# Side-chain changes in a nanobody against a Vibrio DUF3630 protein

The chemical problem at this site is how to cover exposed hydrophobic groups while accommodating the charged ones beside them. The target, a DUF3630 family protein from Vibrio, presents a mostly helical surface where glutamates lie among aromatic and small nonpolar side chains. The binder is a 118-residue nanobody (VHH).

Target sequence: MTSPCIVTMDLHRYLAEQERLDSVLDALDSITKEVTEDLLHYNEVRIGSQRWAFDDVLSVAFETEEFCDICKALAQSTTEPERFLAQRTRYQYMIEAAAEALASTLAERIFHLRKHGGYYHD

Starting nanobody: QLQLVESGGGLVQAGGSLRLSCTASGSSYAGGWFRQGPGKEREFVASIVWYRGHTYYADSVKGRFTISRDNAKNTLYLQMNSLKSEDTAVYYCAALTLHSDLRLTYHWGKGTRVTVSS

Modelled complex:
Amino acid sequence: MTSPCIVTMDLHRYLAEQERLDSVLDALDSITKEVTEDLLHYNEVRIGSQRWAFDDVLSVAFETEEFCDICKALAQSTTEPERFLAQRTRYQYMIEAAAEALASTLAERIFHLRKHGGYYHD
Amino acid sequence: QLQLVESGGGLVQAGGSLRLSCTASGSSYAGGWFRQGPGKEREFVASIVWYRGHTYYADSVKGRFTISRDNAKNTLYLQMNSLKSEDTAVYYCAALTLHSDLRLTYHWGKGTRVTVSS
Repeated sequence: MTSPCIVTMDLHRYLAEQERLDSVLDALDSITKEVTEDLLHYNEVRIGSQRWAFDDVLSVAFETEEFCDICKALAQSTTEPERFLAQRTRYQYMIEAAAEALASTLAERIFHLRKHGGYYHD
Repeated sequence: QLQLVESGGGLVQAGGSLRLSCTASGSSYAGGWFRQGPGKEREFVASIVWYRGHTYYADSVKGRFTISRDNAKNTLYLQMNSLKSEDTAVYYCAALTLHSDLRLTYHWGKGTRVTVSS
């Protein structure tokens, strides 16, 4: 004995969950873009009592050996402008990448805070 | 952990074209291509950031190589045109991920060989 209602309910649940996930991902993407721009333009991002700024972007970037190596190469500047410019290009890439990564993490916190803004019931 | 699988390398005549692909098993915030030629140190080739979409190129490949991504397939591409013998190298895909403790980690693929013959 086969029940078509069970299959239909599973499909409807699957589709409803996909719509919910898409809405959440769109919100997170939008917040991530906003926070990334704020961080890269040296604006503060406040989440409750916490502050995040460009120095936090640098802290994230310094977790990689590549960024450390780029900074060493910049500090050991040479008479070859082309070498300096090549390292500056990689520096810019690493800074943007670190800002986007940090912003993605902060976006989750911002999304949660906005969703529970009226959560307190005492 | 994030796993990166490169493909698309091979033998090609000078002046020819080749497209490299790198498929990631998880989320990343930026991706890039590096290469190591015979007897040379590994060097930066191209990169792209996830949200802003900005691309960066080494001077030696500007105008000839194009980096792009397909977010739906979690795949990074390097279109290589007007290939020269100097482009002969093992090409590595690289990606950045951020752990929950805010540690940014670089992940590397195993590489794909590109040989440009005259």

Every effect reported here rests on a model's rating of a predicted interface, so both structures and outcomes are computed rather than measured. Numbering is sequential along each chain, with no antibody scheme. Each variant is made from the best design so far, called the parent, and compared with it.

1. Tyr106 to Phe removes the hydroxyl from a binder ring that lies against target Glu66 and hydrogen bonds to it. For this variant, the predicted strength of binding shrinks. The model cannot place the nanobody reliably, but since only the hydroxyl differs, its hydrogen bond probably matters. Tyr106 stays.

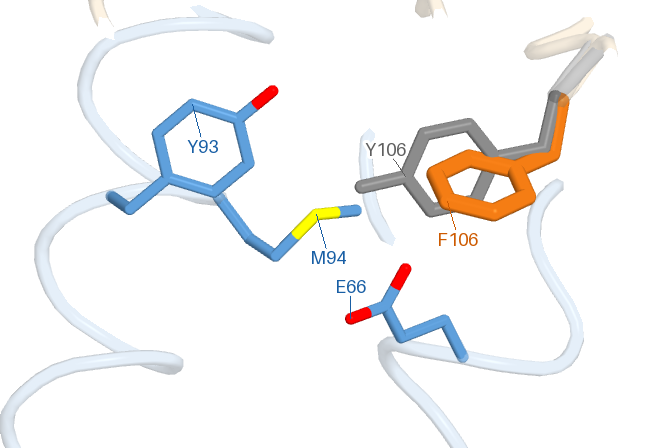
Tyr106 to Phe is laid onto the parent's pose, with the old side chain gray, the new one orange, and target Glu66, Tyr93 and Met94 blue. The close-ups each come from a single predicted structure, whose polar contacts are dashed; the discussion ignores those that don't recur across predictions.

2. Arg52 to Met comes with Leu98 to Met. The arginine forms salt bridges with target Glu37 and Glu96, touches Leu40 and has a backbone hydrogen bond to Glu100, while the leucine rests on target Ala101. The prediction is a large improvement on the parent. Met52 keeps the backbone bond and lies along target Lys33, Thr36, Glu37 and Glu100, and Met98 reaches target Val60 and Leu102 as well as Ala101. Broader nonpolar packing may outweigh the lost salt bridges, though neither change can be credited alone. Both carry forward.

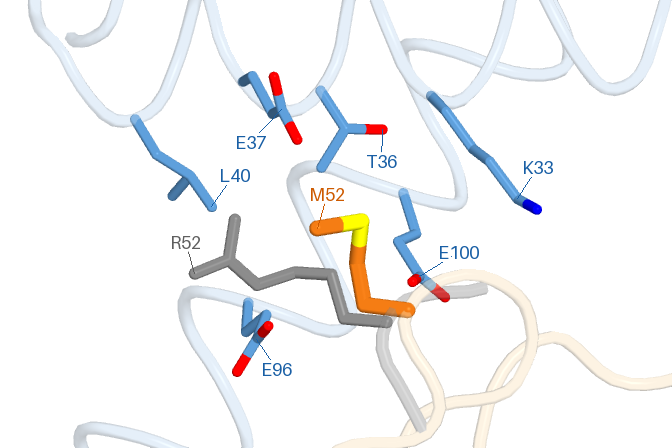
Arg52 to Met is shown with target Lys33, Thr36, Glu37, Leu40, Glu96 and Glu100.

3. Gly32 to Leu adds a branched side chain where the binder only grazes target Tyr93. The computed verdict is greatly reduced binding. No dependable pose emerges, and one plausible reading is that leucine has no room beside that ring. The parent keeps Gly32.

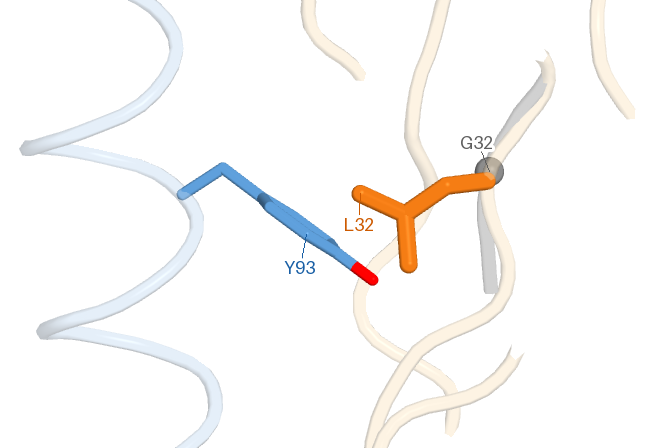
Gly32 to Leu is laid onto the parent's pose beside target Tyr93.

4. Trp50 to Lys replaces a binder residue whose only contact is a backbone hydrogen bond to target Glu100. The sequence containing Lys50 is predicted to bind much more tightly. The backbone bond persists, and binder Phe34 picks up a contact with target Glu66. Lysine forms no salt bridge, so its direct contacts do not explain the gain, although a positive charge may suit this acidic neighborhood. This variant becomes the parent.

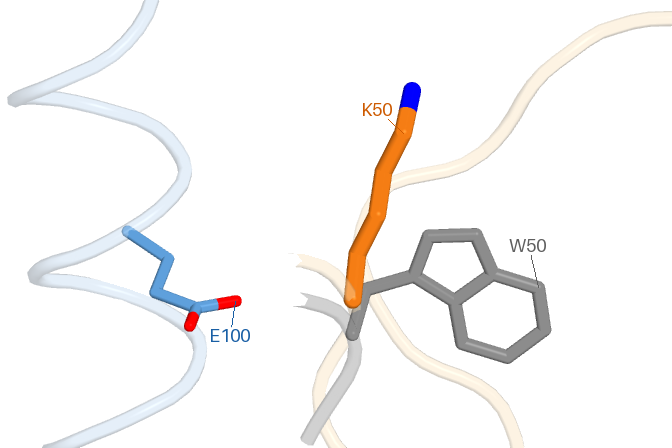
Trp50 to Lys is shown with target Glu100.

5. Tyr56 to Arg replaces a ring that sits against target Thr89, Gln92 and Tyr93 and hydrogen bonds to Glu96. Under this change, predicted affinity goes down. Arginine touches the same residues and forms a salt bridge with target Glu96, while binder Phe34 loses target Glu66. A flexible charged chain seems a poor substitute for the flat ring here, so Tyr56 stays.

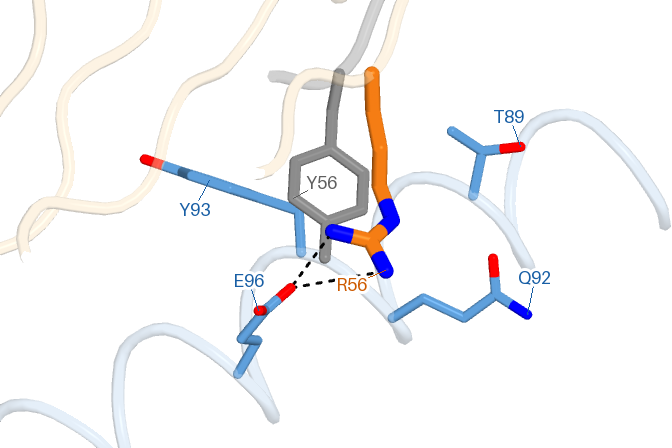
Tyr56 to Arg is shown with target Thr89, Gln92, Tyr93 and Glu96.

6. Val49 to Lys is paired with His54 to Met. The valine nestles among target Tyr93, Glu96, Ala97 and Glu100, and the histidine touches and hydrogen bonds to target Glu96. This variant is modelled as a far weaker binder than the parent. Its placement is uncertain. Crowding a lysine into the valine's space or losing the histidine's bond could be responsible, and neither change is kept.

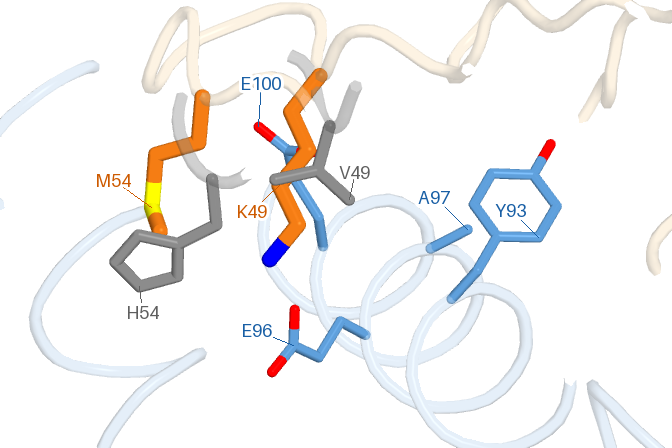
Val49 to Lys and His54 to Met are shown with target Tyr93, Glu96, Ala97 and Glu100.

7. Leu102 to Trp enlarges a binder side chain that meets target Trp52, Thr105 and the target's own Leu102. The expected strength of binding shrinks. Tryptophan touches the same residues, so the contacts leave the loss unexplained, though the rigid ring may fit less comfortably. The leucine is retained.

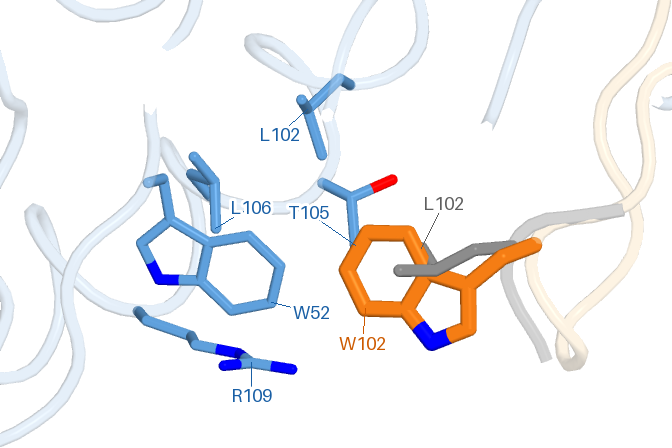
Binder Leu102 to Trp is shown with target Trp52, Leu102, Thr105, Leu106 and Arg109.

8. Leu104 to Asn puts an amide where the binder covers target Val60, Thr64 and Ala98. The prediction is a regression from the parent. Asparagine hydrogen bonds to the backbone of target Val60 and still touches Thr64, but leaves Ala98, and binder Gly31 gains a backbone bond to target Tyr93. The new bonds apparently fail to repay the lost hydrophobic cover. Leu104 stays.

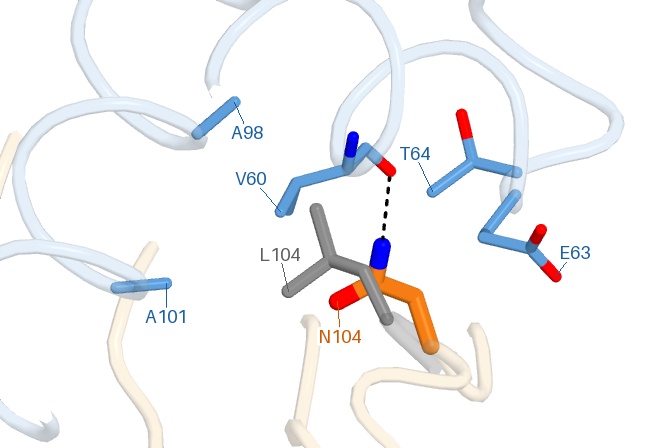
Leu104 to Asn is shown with target Val60, Glu63, Thr64, Ala98 and Ala101.

9. Tyr51 to Thr shortens a residue that spans target Asp29, Thr32, Glu100 and Ser104, with a hydrogen bond to Ser104 and a backbone bond to Glu100. The computed verdict is reduced binding. Threonine keeps most of these partners and adds target Lys33, but loses Ser104 entirely. Binder Met52 gains target Thr36, while binder Val49 loses target Ala97. The ring's longer reach probably helps, and Tyr51 remains.

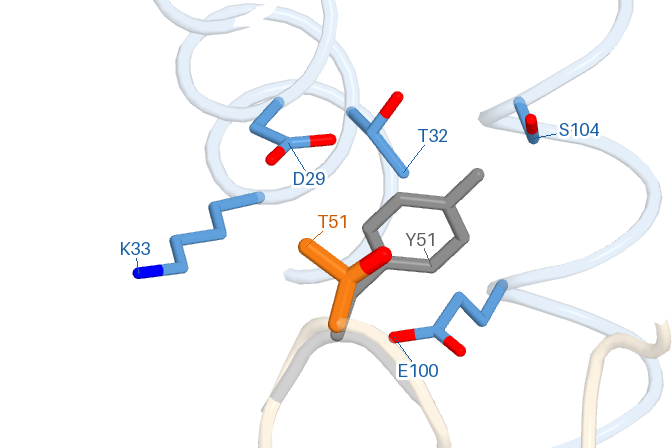
Tyr51 to Thr is shown with target Asp29, Thr32, Lys33, Glu100 and Ser104.

10. Tyr29 to Leu replaces a binder ring resting on target Ala101 and Ser104. The sequence containing Leu29 is predicted to bind more tightly. Leucine touches only target Ala101. Elsewhere, binder Tyr106 gains a hydrogen bond to target Tyr93, binder Val49 loses target Ala97, and binder Tyr51 loses its bond to target Ser104. The smaller side chain may let the nanobody settle more favorably, though these mixed shifts give no clear cause. Leu29 carries forward.

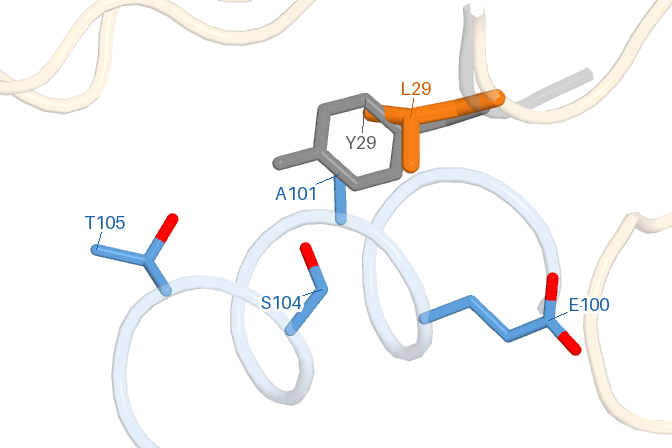
Tyr29 to Leu is shown with target Glu100, Ala101, Ser104 and Thr105.

11. Gly31 to Arg adds a long, charged side chain where the binder just brushes target Tyr93. Under this change, modelled affinity goes down. Arginine makes no more of that contact than glycine does. Binder Val49 trades target Tyr93 for Ala97, binder Met52 gains target Glu96, and binder Leu104 loses target Ala98. The arginine seems to disturb other packing without finding a partner itself, so it is dropped.

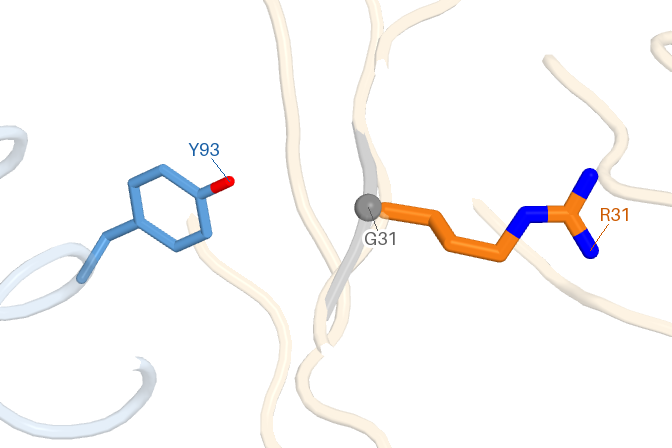
Gly31 to Arg is shown with target Tyr93.

12. Leu96 to Ile comes with Arg103 to Leu. Both old residues make only glancing contacts, the leucine with target Thr64, Tyr93 and Ala97 and the arginine with target Glu63. This variant is predicted to be a much weaker binder than the parent. The pose shifts: Ile96 meets target Phe62, Leu103 has no consistent partner, and binder Tyr106 loses its bond to target Tyr93. Altered branching or the lost charge could unsettle this binder loop, but the effects cannot be separated. Neither change is kept.

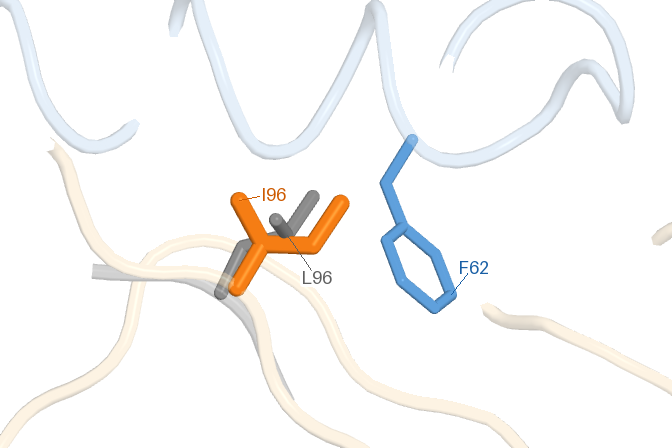
Leu96 to Ile is shown near target Phe62, with the parent laid onto the new pose.

13. Gly31 to Leu is combined with Tyr51 to Arg. The glycine skims target Tyr93, while the tyrosine covers target Asp29, Thr32, Lys33, Glu100 and Ser104 and has a backbone bond to Glu100. The predicted strength of binding shrinks sharply. There is no trustworthy pose to inspect. Other single changes at both positions also fare worse, so either could contribute, and the parent stands.

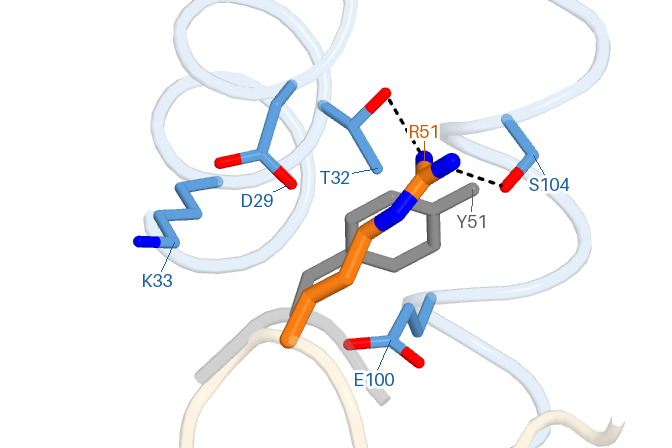
Tyr51 to Arg is shown with target Asp29, Thr32, Lys33, Glu100 and Ser104.

14. Val49 to His comes with Tyr51 to Met. The valine sits against target Tyr93, Glu96 and Glu100, and the tyrosine has the broad contacts just described. The computed result is a large regression from the parent. The model finds no convincing arrangement. Histidine may be too bulky or polar for the valine's place, and methionine may not replace the ring's flat surface. Both are discarded.

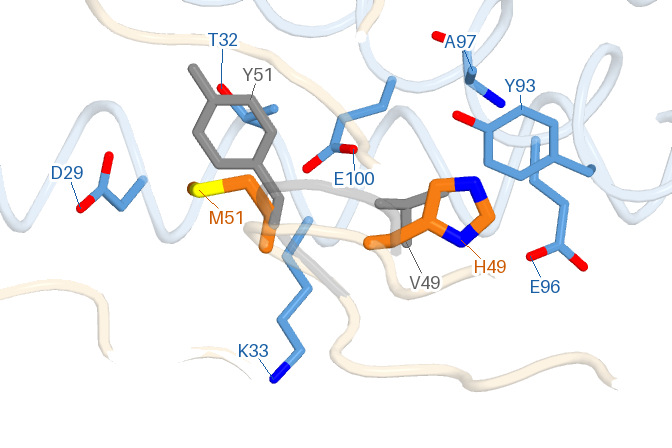
Val49 to His and Tyr51 to Met are shown with target residues including Asp29, Thr32, Tyr93, Glu96 and Glu100.

15. Met52 to Thr is paired with His54 to Ser. The methionine lies on target Lys33 and Glu37 with a backbone bond to Glu100, and the histidine touches and hydrogen bonds to target Glu96. The predicted verdict is greatly reduced binding. Both new residues hydrogen bond to target Glu96, but the old packing and the backbone bond at position 52 disappear. Binder Leu29 and Ala30 gain contacts with target Glu100, and binder Tyr56 now leans on target Glu96. Meanwhile, binder Tyr51 leaves target Ser104, and binder Leu102 leaves target Leu102 and Thr105. Short polar side chains apparently cannot make up for the lost packing, and the parent is unchanged.

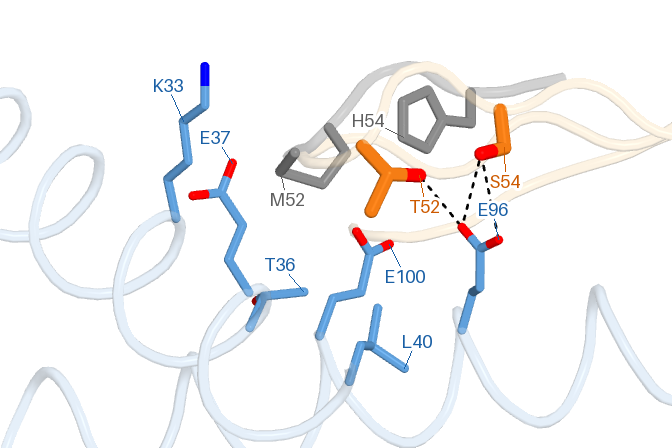
Met52 to Thr and His54 to Ser are shown with target residues including Lys33, Glu37, Glu96 and Glu100.

16. Gly31 to Ala adds a methyl group at the binder's faint contact with target Tyr93. The sequence containing Ala31 is expected to bind far more loosely. It cannot be placed with confidence. Size alone is an unlikely explanation, since the larger arginine costs less here. The binder may depend on a backbone shape that glycine adopts most easily, and Gly31 stays.

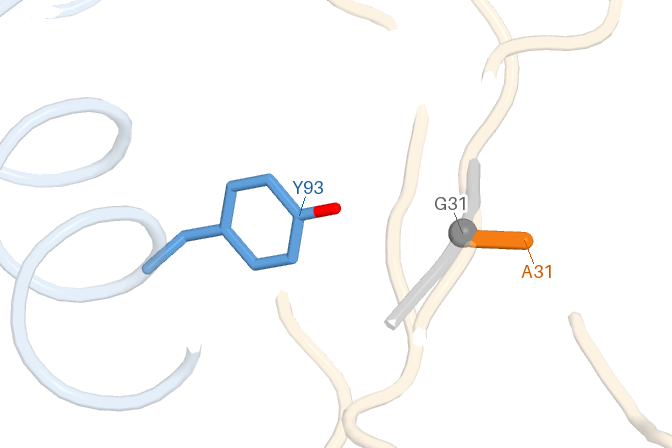
Gly31 to Ala is laid onto the parent's pose beside target Tyr93.

17. His54 to Lys comes with Tyr56 to Gln. Both old residues hydrogen bond to target Glu96, with the histidine also resting against it and the tyrosine covering target Thr89, Gln92 and Tyr93. Under these changes, predicted affinity goes down steeply. No reliable pose results. The rings may hold their donor groups in position better than flexible chains can, though the individual costs are unknown. Neither change carries forward.

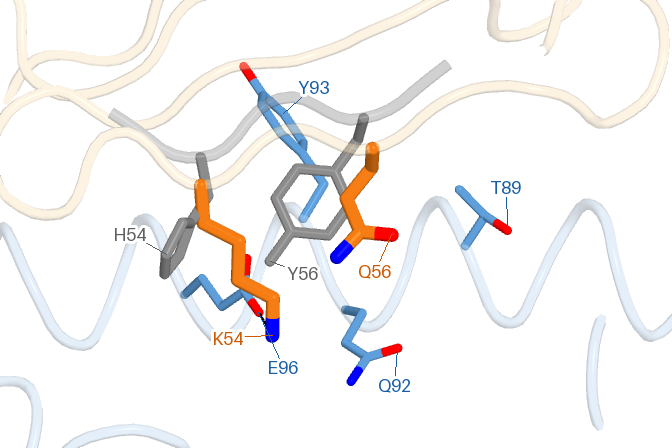
His54 to Lys and Tyr56 to Gln are shown with target Thr89, Gln92, Tyr93 and Glu96.

18. Ser47 to Phe is combined with Val49 to Tyr. Both old residues touch target Tyr93, and the valine also meets target Glu96 and Glu100. This variant is computed to be a far weaker binder than the parent. The pose is unresolved, but added aromatic rings plausibly overcrowd the space around target Tyr93. The small residues stay.

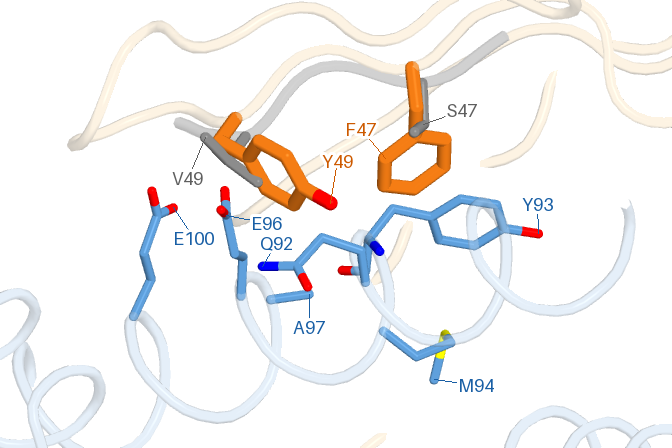
Ser47 to Phe and Val49 to Tyr are shown with target Gln92, Tyr93, Met94, Glu96, Ala97 and Glu100.

19. Gly31 to Ser comes with Ser47 to Leu. In the parent, Gly31 grazes target Tyr93 and Ser47 sits against it. For this variant, the predicted strength of binding shrinks. The nanobody adopts a different pose, with Leu47 on target Cys71 and Ala75 and Ser31 lacking a stable contact. This suggests that one or both changes fit poorly in the original arrangement, and neither is kept.

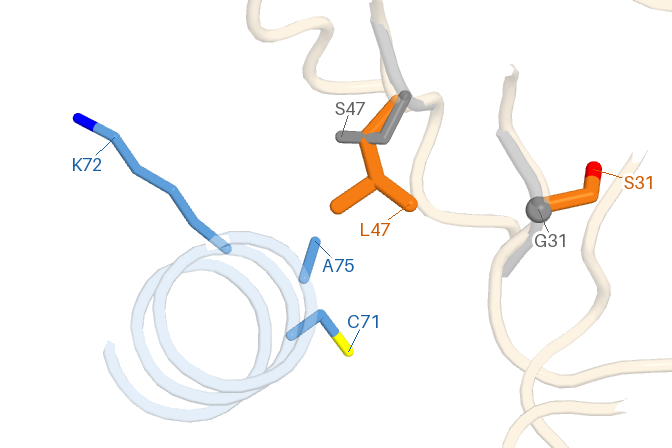
Gly31 to Ser and Ser47 to Leu are shown with target Cys71, Lys72 and Ala75, with the parent laid onto the new pose.

The best design is variant 10, which carries Tyr29 to Leu, Trp50 to Lys, Arg52 to Met and Leu98 to Met. It has a confidently modelled interface and is predicted to bind far better than the start.

Final sequence: QLQLVESGGGLVQAGGSLRLSCTASGSSLAGGWFRQGPGKEREFVASIVKYMGHTYYADSVKGRFTISRDNAKNTLYLQMNSLKSEDTAVYYCAALTMHSDLRLTYHWGKGTRVTVSS

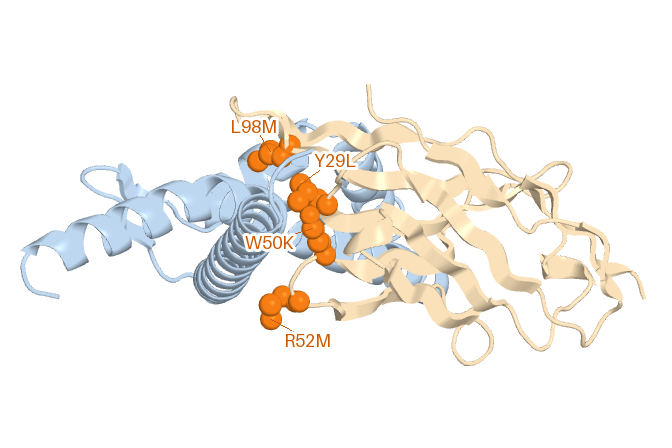
The whole final complex shows the target in pale blue and the binder in pale orange, with side chains that differ from the start as orange spheres.

So what does this target want? The predictions favor a binder fitted closely to the helix bearing target Tyr93, Glu96 and Glu100. Around that tyrosine, they favor small binder residues: Gly31, Gly32 and, judging only from paired changes, Ser47 and Val49. Binder positions 50 to 52 make backbone bonds to target Glu100, with lysine preferred at 50 and a broad tyrosine at 51. Rings that can hydrogen bond suit binder positions 56 and 106, and probably 54.

Toward target Val60, Ala101 and Leu102, the predictions favor medium-sized nonpolar side chains, with leucine at binder positions 29, 102 and 104. Methionine at 98 is favored jointly with methionine at 52. They argue against replacing either glycine, adding bulk around target Tyr93, or giving up fitted packing for an extra hydrogen bond or salt bridge, even on a surface this acidic.